# Supplementary Note: Sequence Changes in a Three-Helix Minibinder Against a Streptomyces WXG100 Protein

## The two chains and the site

The target was a WXG100-family protein linked to type VII secretion in Streptomyces; the sequence may be one domain of it.

Target sequence: MADTIEELIGMRRATDQAHVRVTELREELGPPATEPWSEAQTTTYETAWRAWRDLERDLQEAITQYARNEGLDRNDIEQAMRNAR

Starting binder, 91 residues: SDFDDLSDDEIERKQKKIERAVDRKIREFEAAVDEMEKKYPDKKPILRQGKALFLAISEELLIELAKGNLDVDIDAFLKKFAKQFKKLLNQ

Folding the sequences together gives this model.
Amino acid sequence: MADTIEELIGMRRATDQAHVRVTELREELGPPATEPWSEAQTTTYETAWRAWRDLERDLQEAITQYARNEGLDRNDIEQAMRNAR
Amino acid sequence: SDFDDLSDDEIERKQKKIERAVDRKIREFEAAVDEMEKKYPDKKPILRQGKALFLAISEELLIELAKGNLDVDIDAFLKKFAKQFKKLLNQ
Repeated sequence: MADTIEELIGMRRATDQAHVRVTELREELGPPATEPWSEAQTTTYETAWRAWRDLERDLQEAITQYARNEGLDRNDIEQAMRNAR
Repeated sequence: SDFDDLSDDEIERKQKKIERAVDRKIREFEAAVDEMEKKYPDKKPILRQGKALFLAISEELLIELAKGNLDVDIDAFLKKFAKQFKKLLNQ
């Protein structure tokens, strides 16, 4: 469970890194309609995709829990996270 | 558009709501494909291709949503998937 805004920012960075990996894989594989992906390429992409979406869900849950635990408005937390970039 | 009148907080709330709905539809699609793979194991390779294609097109939608473009068109998204999946079937 995240105890500080800095921990939440770290979780967002990890989520962003996971998304970059998904994008890089898609760009590397090329358009699926032009050339079918191998089963290994498909599995690698699906695994990276799921990791990214799991991290996004964990981040959103952590923000919600932090807001509840601190008695803060979720919007104020998200503003603080934007400002700390 | 009405989005020009929204604060950054309102845009982010709407973005996250749409994003959750998209994630739900993706899970439903994946579950449907998993059932089809069980029912038609000889079709597993093309079903896997279709799932990967759907995820790749869904990533494009999520990228546009993350930019703050709340005018995402789900029907256009599904039509794009159907068109590209037909190309896979004709290979």

The modelled site covered two target helices and the loop joining them. The helices offered aromatic residues (Tyr45, Trp49, Trp52) among basic ones (Arg26, Arg50, Arg53), and the loop ran from Pro32 to Ser38. Helix 2 of the binder lay along the aromatic residues, helix 1 carried acidic side chains towards the arginines, and the end of helix 3 reached the loop near Ala33.

No structure or outcome here was measured in a laboratory: the complexes were modelled, and each effect was judged by how confident the structure prediction model was in the interface. Each variant was compared with the baseline, the best design up to that point, and replaced it only if it was predicted to be better.

## Both ends of helix 2 and the side chains between

The first variant carried Pro45→Ala, near the start of binder helix 2. Computed binding was essentially unchanged, and the baseline stayed. Neither proline nor alanine held a steady contact with the target, which probably explains the small effect. Elsewhere, binder Lys16 gained a salt bridge with target Glu56.

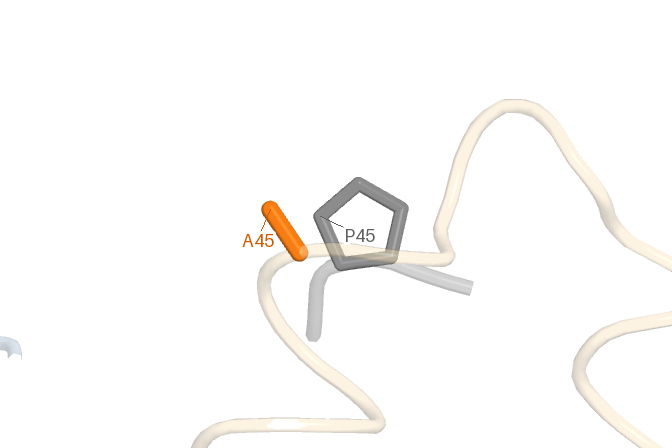
Pro45→Ala on the binder, old side chain in gray and new one in orange; no target residue, which would be blue, is close enough to be drawn. Only one of the repeated predictions is pictured each time, with dashes for its possible hydrogen bonds; the text follows the consensus of the predictions, so the two can differ.

Ala66→Ser, towards the far end of helix 2, also left the variant level with the baseline in silico. The position had no steady target contact before or after. Serine added a small polar group, but the model gave it no partner on the target.

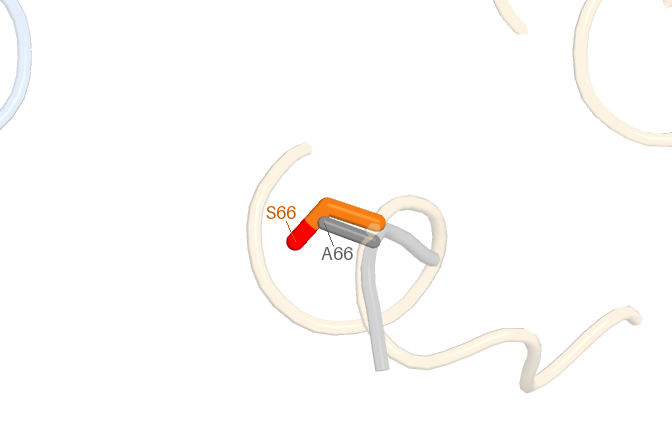
Ala66→Ser on the binder, with no target residue close enough to be drawn.

The next variant combined Leu53→Ile and Leu62→Ile, both in helix 2. It was a better predicted binder and became the new baseline. Residue 53 kept its packing against target Pro32 and added Ala33; residue 62 stayed against target Trp49, Trp52 and Arg53. Isoleucine is as greasy as leucine but branches nearer the backbone, which may have suited these surfaces. The pair was tested together, so neither mutation can be credited alone here.

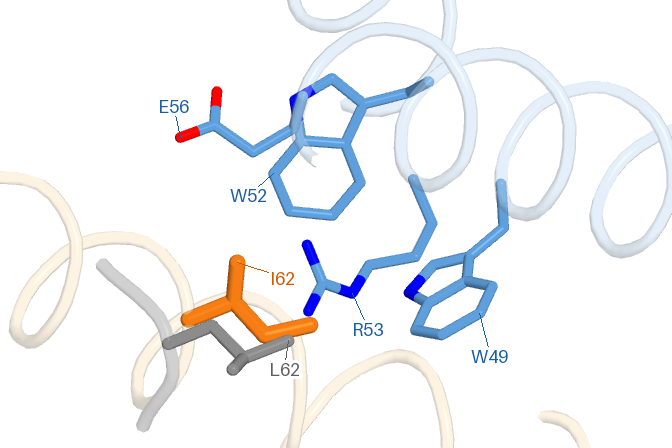
Leu62→Ile beside target Trp49, Trp52, Arg53 and Glu56, with the old binder laid onto the new pose.

## The polar pocket around target Arg26 and Tyr45

Lys51→His and Glu59→Gln, made together, underperformed the baseline in silico. Binder Lys51 had formed a salt bridge with target Glu46, and His51 kept only a hydrogen bond and packing there. Binder Glu59 had paired with target Arg26; Gln59 still hydrogen-bonded to target Tyr45 and added Thr23, but had no charge to offer the arginine. Two lost salt bridges plausibly account for the drop, though their shares cannot be separated.

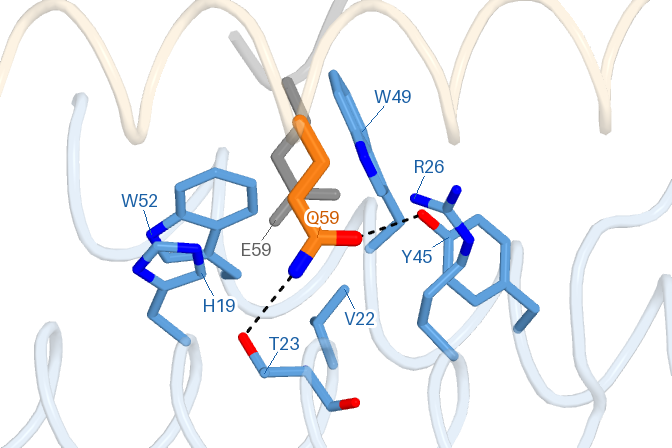
Glu59→Gln among target His19, Val22, Thr23, Arg26, Tyr45, Trp49 and Trp52.

Ala56→Glu, one turn before Glu59, gave no real change in computed binding. Alanine had contributed a hydrogen bond from its backbone to target Tyr45. The new glutamate instead formed a salt bridge with target Arg26, while binder Arg48 lost its own with target Glu46. Such an exchange may have roughly balanced out.

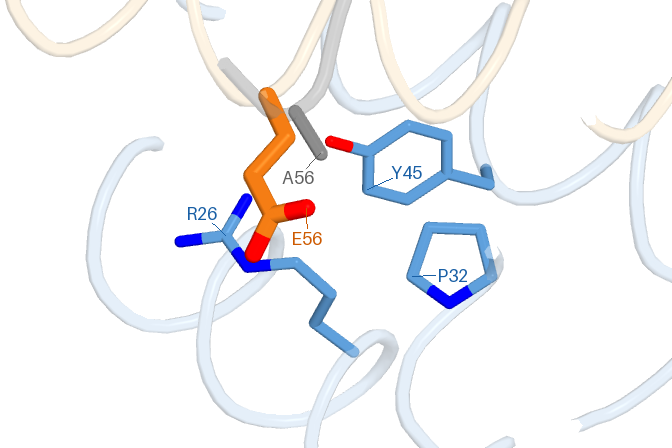
Ala56→Glu near target Arg26, Pro32 and Tyr45.

Ala66→Ser was then tried again, now on the baseline with Ile53 and Ile62. This time the variant was a poorer predicted binder. Ala66 had only grazed target Glu56 and Gln60, and Ser66 made no steady contact. That is a slim basis for the drop, and the contacts do not settle why the same mutation had been neutral before.

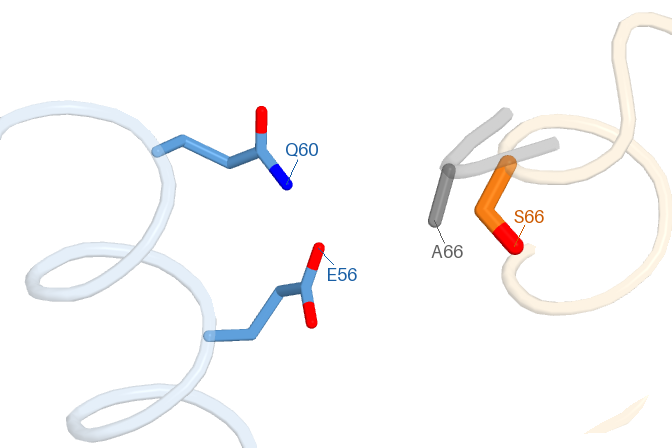
Ala66→Ser near target Glu56 and Gln60.

Ser58→Trp and Glu59→Leu, neighbours in helix 2, were introduced together, and computed binding went down sharply. The model no longer placed the binder with confidence, so the new side chains have no contacts worth reading. In the baseline, Ser58 lightly touched target Trp49, while Glu59 paired with target Arg26. The variant put a much bulkier residue at the first position and removed the charge at the second; either change, or both, could be responsible.

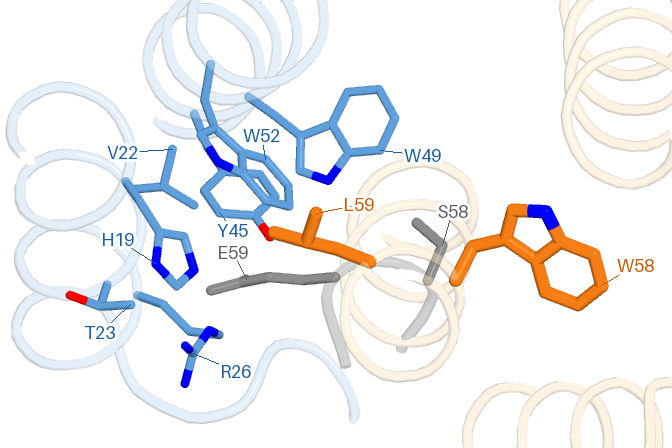
Ser58→Trp and Glu59→Leu near target His19, Val22, Thr23, Arg26, Tyr45, Trp49 and Trp52, with the variant laid onto the earlier design's pose.

## From the Asp73 edge back to the centre of helix 2

Asp8→His, early in binder helix 1, matched the baseline in silico. Asp8 sat close to target Asp73, an unfavourable pairing of like charges. His8 packed against target Asp73 and Asn75 and hydrogen-bonded to Asn75. The local contacts looked better, yet binder Leu88 and Gln91 lost packing on the target loop, which may have offset the gain.

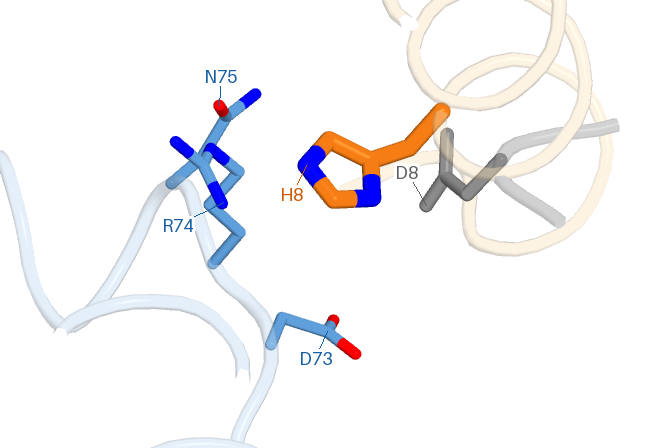
Asp8→His beside target Asp73, Arg74 and Asn75.

Ala56→Asn brought no meaningful shift in computed binding either. Asn56 hydrogen-bonded to target Arg26 and packed on target Pro32, but the backbone hydrogen bond from residue 56 to target Tyr45 disappeared, as did the one from binder Glu59 to that tyrosine. As with Glu56, new polar contacts seem to have come at the cost of old ones.

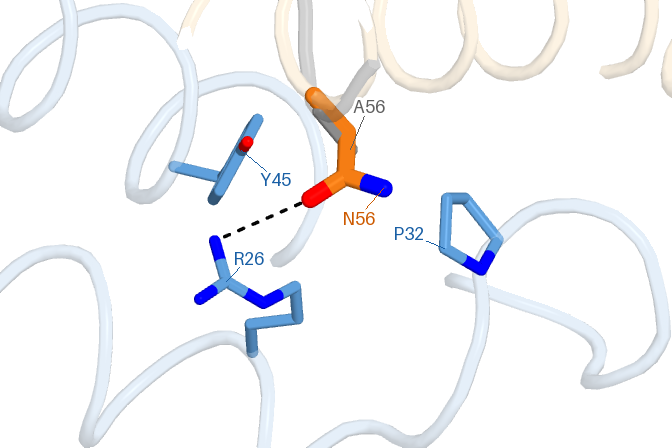
Ala56→Asn near target Arg26, Pro32 and Tyr45.

Glu59→Met and Ile62→Met, tested as a pair, made a far poorer predicted binder, again without a trustworthy pose. Methionine at 59 could not replace the negative charge facing target Arg26, and at 62 it put a flexible chain where a branched one had met target Trp49, Trp52 and Arg53. The result does not show which mutation mattered more.

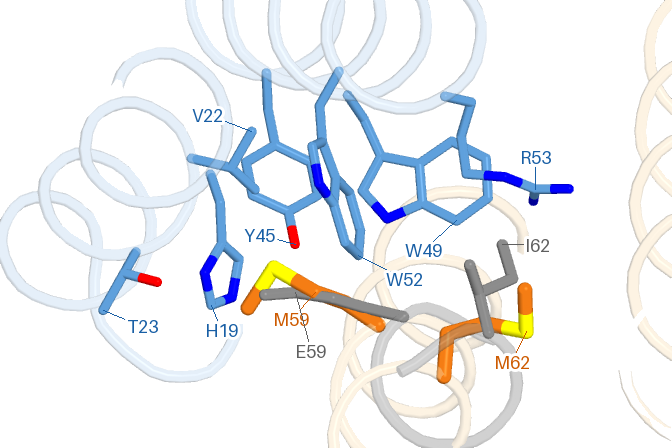
Glu59→Met and Ile62→Met near target His19, Val22, Thr23, Tyr45, Trp49, Trp52 and Arg53.

## The tryptophan face and the loop contacts

Glu30→Asp in helix 1 was paired with Ile62→Phe in helix 2, and the variant underperformed in silico. Glu30 had formed a salt bridge with target Arg50; the shorter Asp30 hardly reached it. Phe62 still packed on target Trp49, Trp52 and Arg53. The lost salt bridge is a likely contributor, but the larger ring at 62 cannot be ruled out.

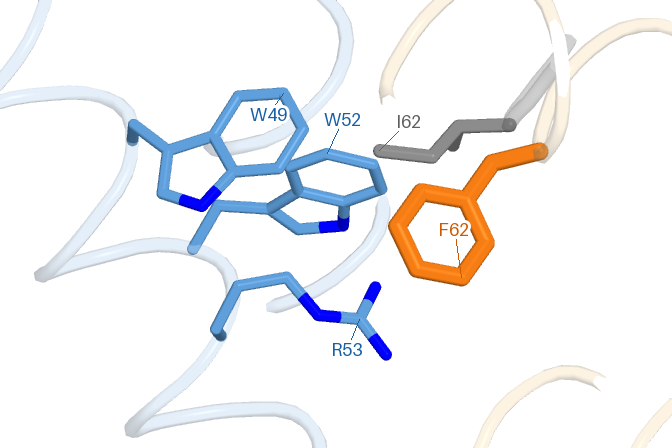
Ile62→Phe against target Trp49, Trp52 and Arg53, with the old binder laid onto the new pose.

Ile62→Trp came with Gln91→Asn at the binder's C-terminal end, and computed binding fell a long way. Trp62 touched the same three target residues as isoleucine had, while Asn91, one carbon shorter than glutamine, lost its packing on target Thr34. The listed contacts do not explain so large a drop; crowding by the bulky indole is one possibility.

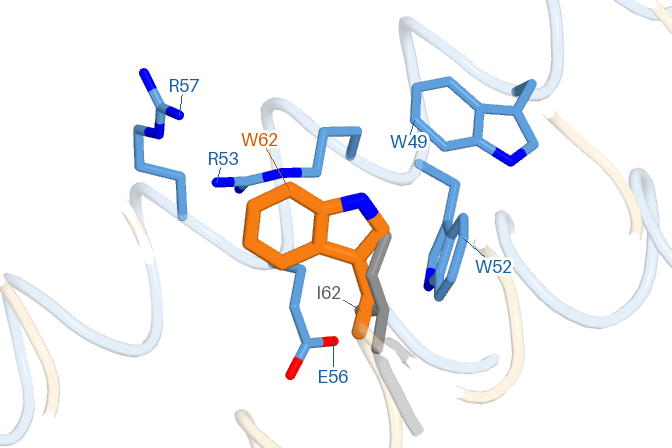
Ile62→Trp near target Trp49, Trp52, Arg53, Glu56 and Arg57.

Leu88→Gly, in helix 3, left the variant on a par with the baseline. Leucine had packed on target Ala33, and glycine, lacking a side chain, made only marginal contact. Meanwhile binder Glu19 gained a salt bridge with target Arg53, which may have made up for the loss.

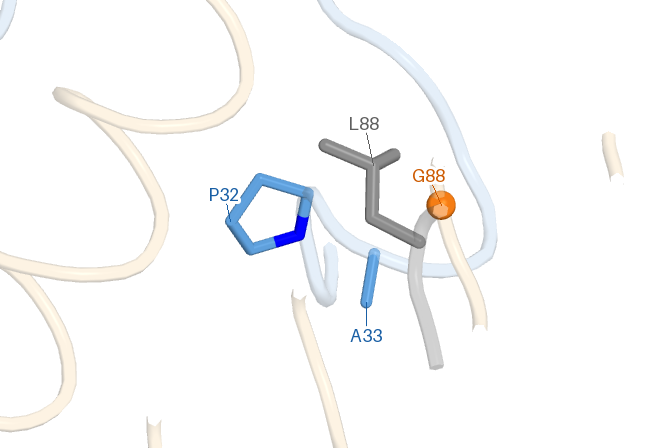
Leu88→Gly near target Pro32 and Ala33.

Ile62→Tyr was tested alone, and it too was a poorer predicted binder. Tyr62 packed on target Trp49, Trp52 and Arg53, just as isoleucine had, and its hydroxyl gained no listed partner. Since the contacts were kept, a worse fit of the larger ring is a reasonable guess, not something the model shows directly.

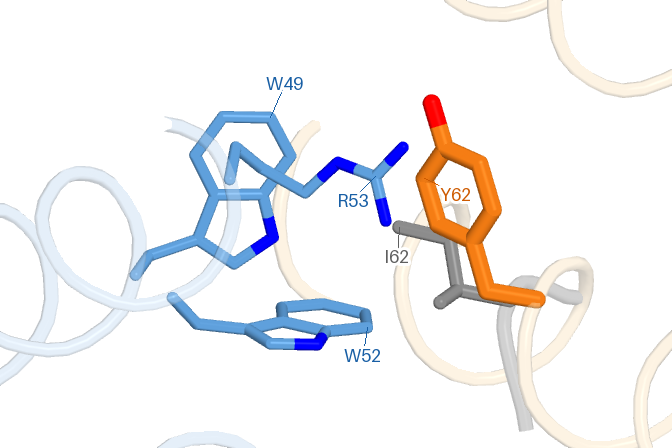
Ile62→Tyr against target Trp49, Trp52 and Arg53, with the old binder laid onto the new pose.

Ile62→Lys and Ala66→Val together also sent computed binding down. Lys62 gave up the packing on the target tryptophans and lay close to target Arg57, a like charge. Val66 made no steady contact. The whole pose shifted, and binder Asp23 lost its salt bridge with target Arg53. A positive charge on this greasy and basic surface probably hurt, although Val66 was not tested separately.

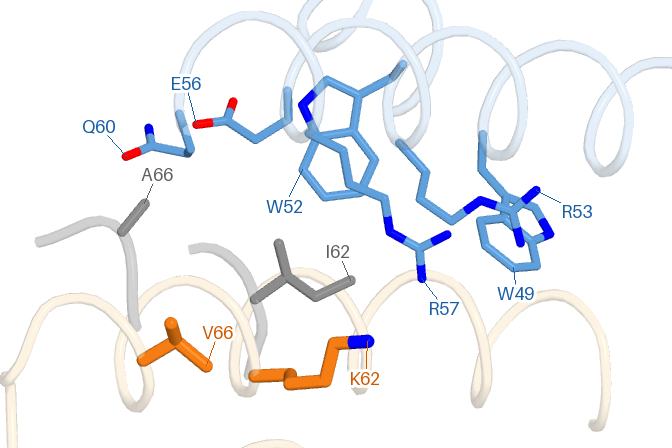
Ile62→Lys and Ala66→Val near target Trp49, Trp52, Arg53, Glu56, Arg57 and Gln60.

## The Arg74 edge and the Pro32 loop

Gln15→Arg, in helix 1, outperformed the baseline in silico and was carried forward. Gln15 had made no steady target contact, and Arg15 sat near target Arg74, a like charge that would not be expected to help. In the same model, however, binder Glu12 gained a salt bridge with target Arg74 and binder Glu19 gained one with target Arg53. These may underlie the improvement, but why Arg15 would favour them is unclear.

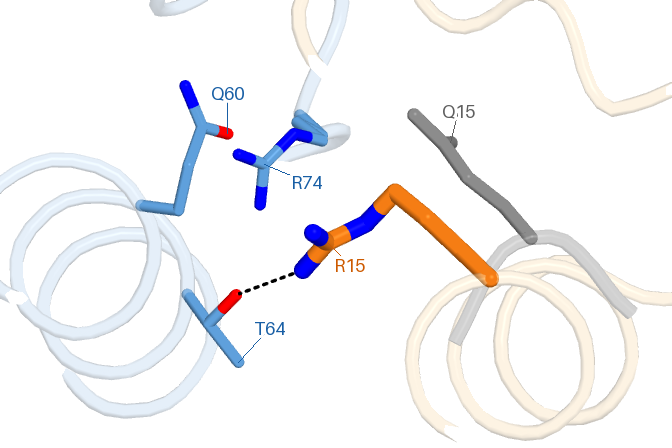
Gln15→Arg near target Gln60, Thr64 and Arg74.

Ile53→Leu, reversing one earlier mutation on this new baseline, gave a poorer predicted binder. Leu53 still packed on target Pro32 and Ala33, but binder Ala52 and Lys87 lost their packing on target Pro32 and Thr34. The shape of isoleucine may suit the loop better. This test isolated position 53, and so supports Ile53 as part of the earlier gain.

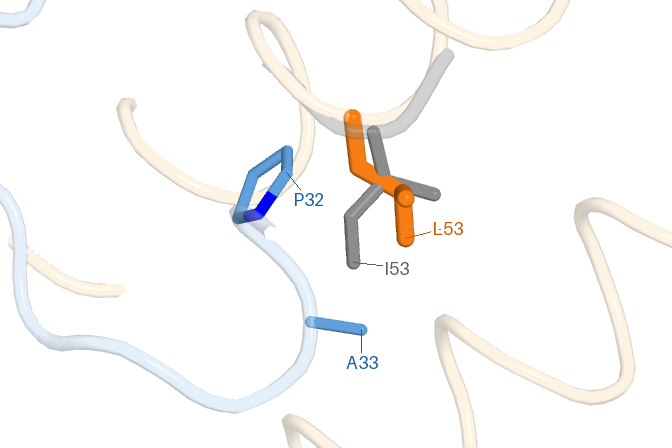
Ile53→Leu beside target Pro32 and Ala33.

Ala66→Ser and Lys87→Arg, made together, produced no appreciable change in silico. Ser66 stayed at the margin near target Glu56 and Gln60, and Arg87 packed on target Thr34 as lysine had. Arginine kept the positive charge, which fits the small effect.

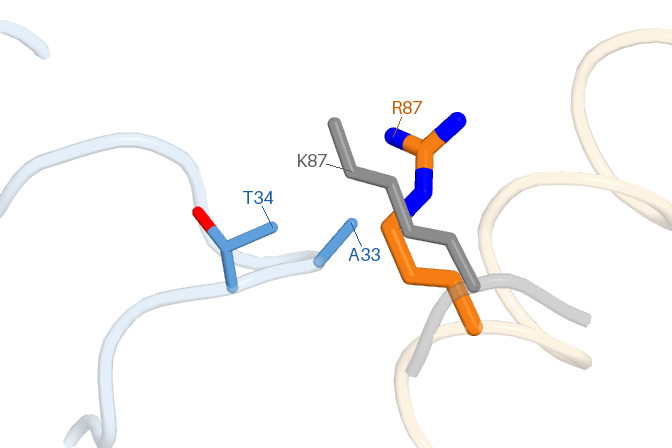
Lys87→Arg near target Ala33 and Thr34.

## The resulting complex

The best design carried Gln15→Arg, Leu53→Ile and Leu62→Ile, and was a far better predicted binder than the starting one.

Final binder sequence: SDFDDLSDDEIERKRKKIERAVDRKIREFEAAVDEMEKKYPDKKPILRQGKAIFLAISEELIIELAKGNLDVDIDAFLKKFAKQFKKLLNQ

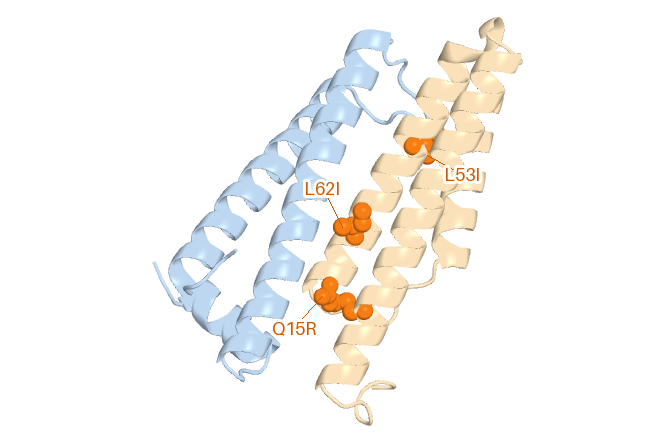
The whole final complex, target in pale blue and binder in pale orange, with the side chains that differ from the start as orange spheres.

## What this target wants from a binder

The predictions favored a compact, branched aliphatic residue at binder position 62, against target Trp49, Trp52 and Arg53. Tyrosine alone lowered computed binding there; phenylalanine, tryptophan, methionine and lysine also fell, though always alongside a second mutation. At position 53, facing target Pro32 and Ala33, isoleucine was favored over leucine in a direct test.

Position 59 appeared to need the negative charge of glutamate near target Arg26. Glutamine, leucine and methionine all did worse, but never as single mutations. Acidic residues along helix 1 faced target Arg50, Arg53 and Arg74, and keeping Glu30 at full length looked prudent, with the doubt that Asp30 was tested only with Phe62. Arginine was favored at position 15, for reasons the contacts leave open.

Positions 8, 45, 56 and 88 tolerated the changes tried, so they offer room for other design needs. Position 66 gave mixed results with serine and is safer left as alanine. Above all, the predictions advise against large rings or a positive charge at 62, and against giving up the acid at 59.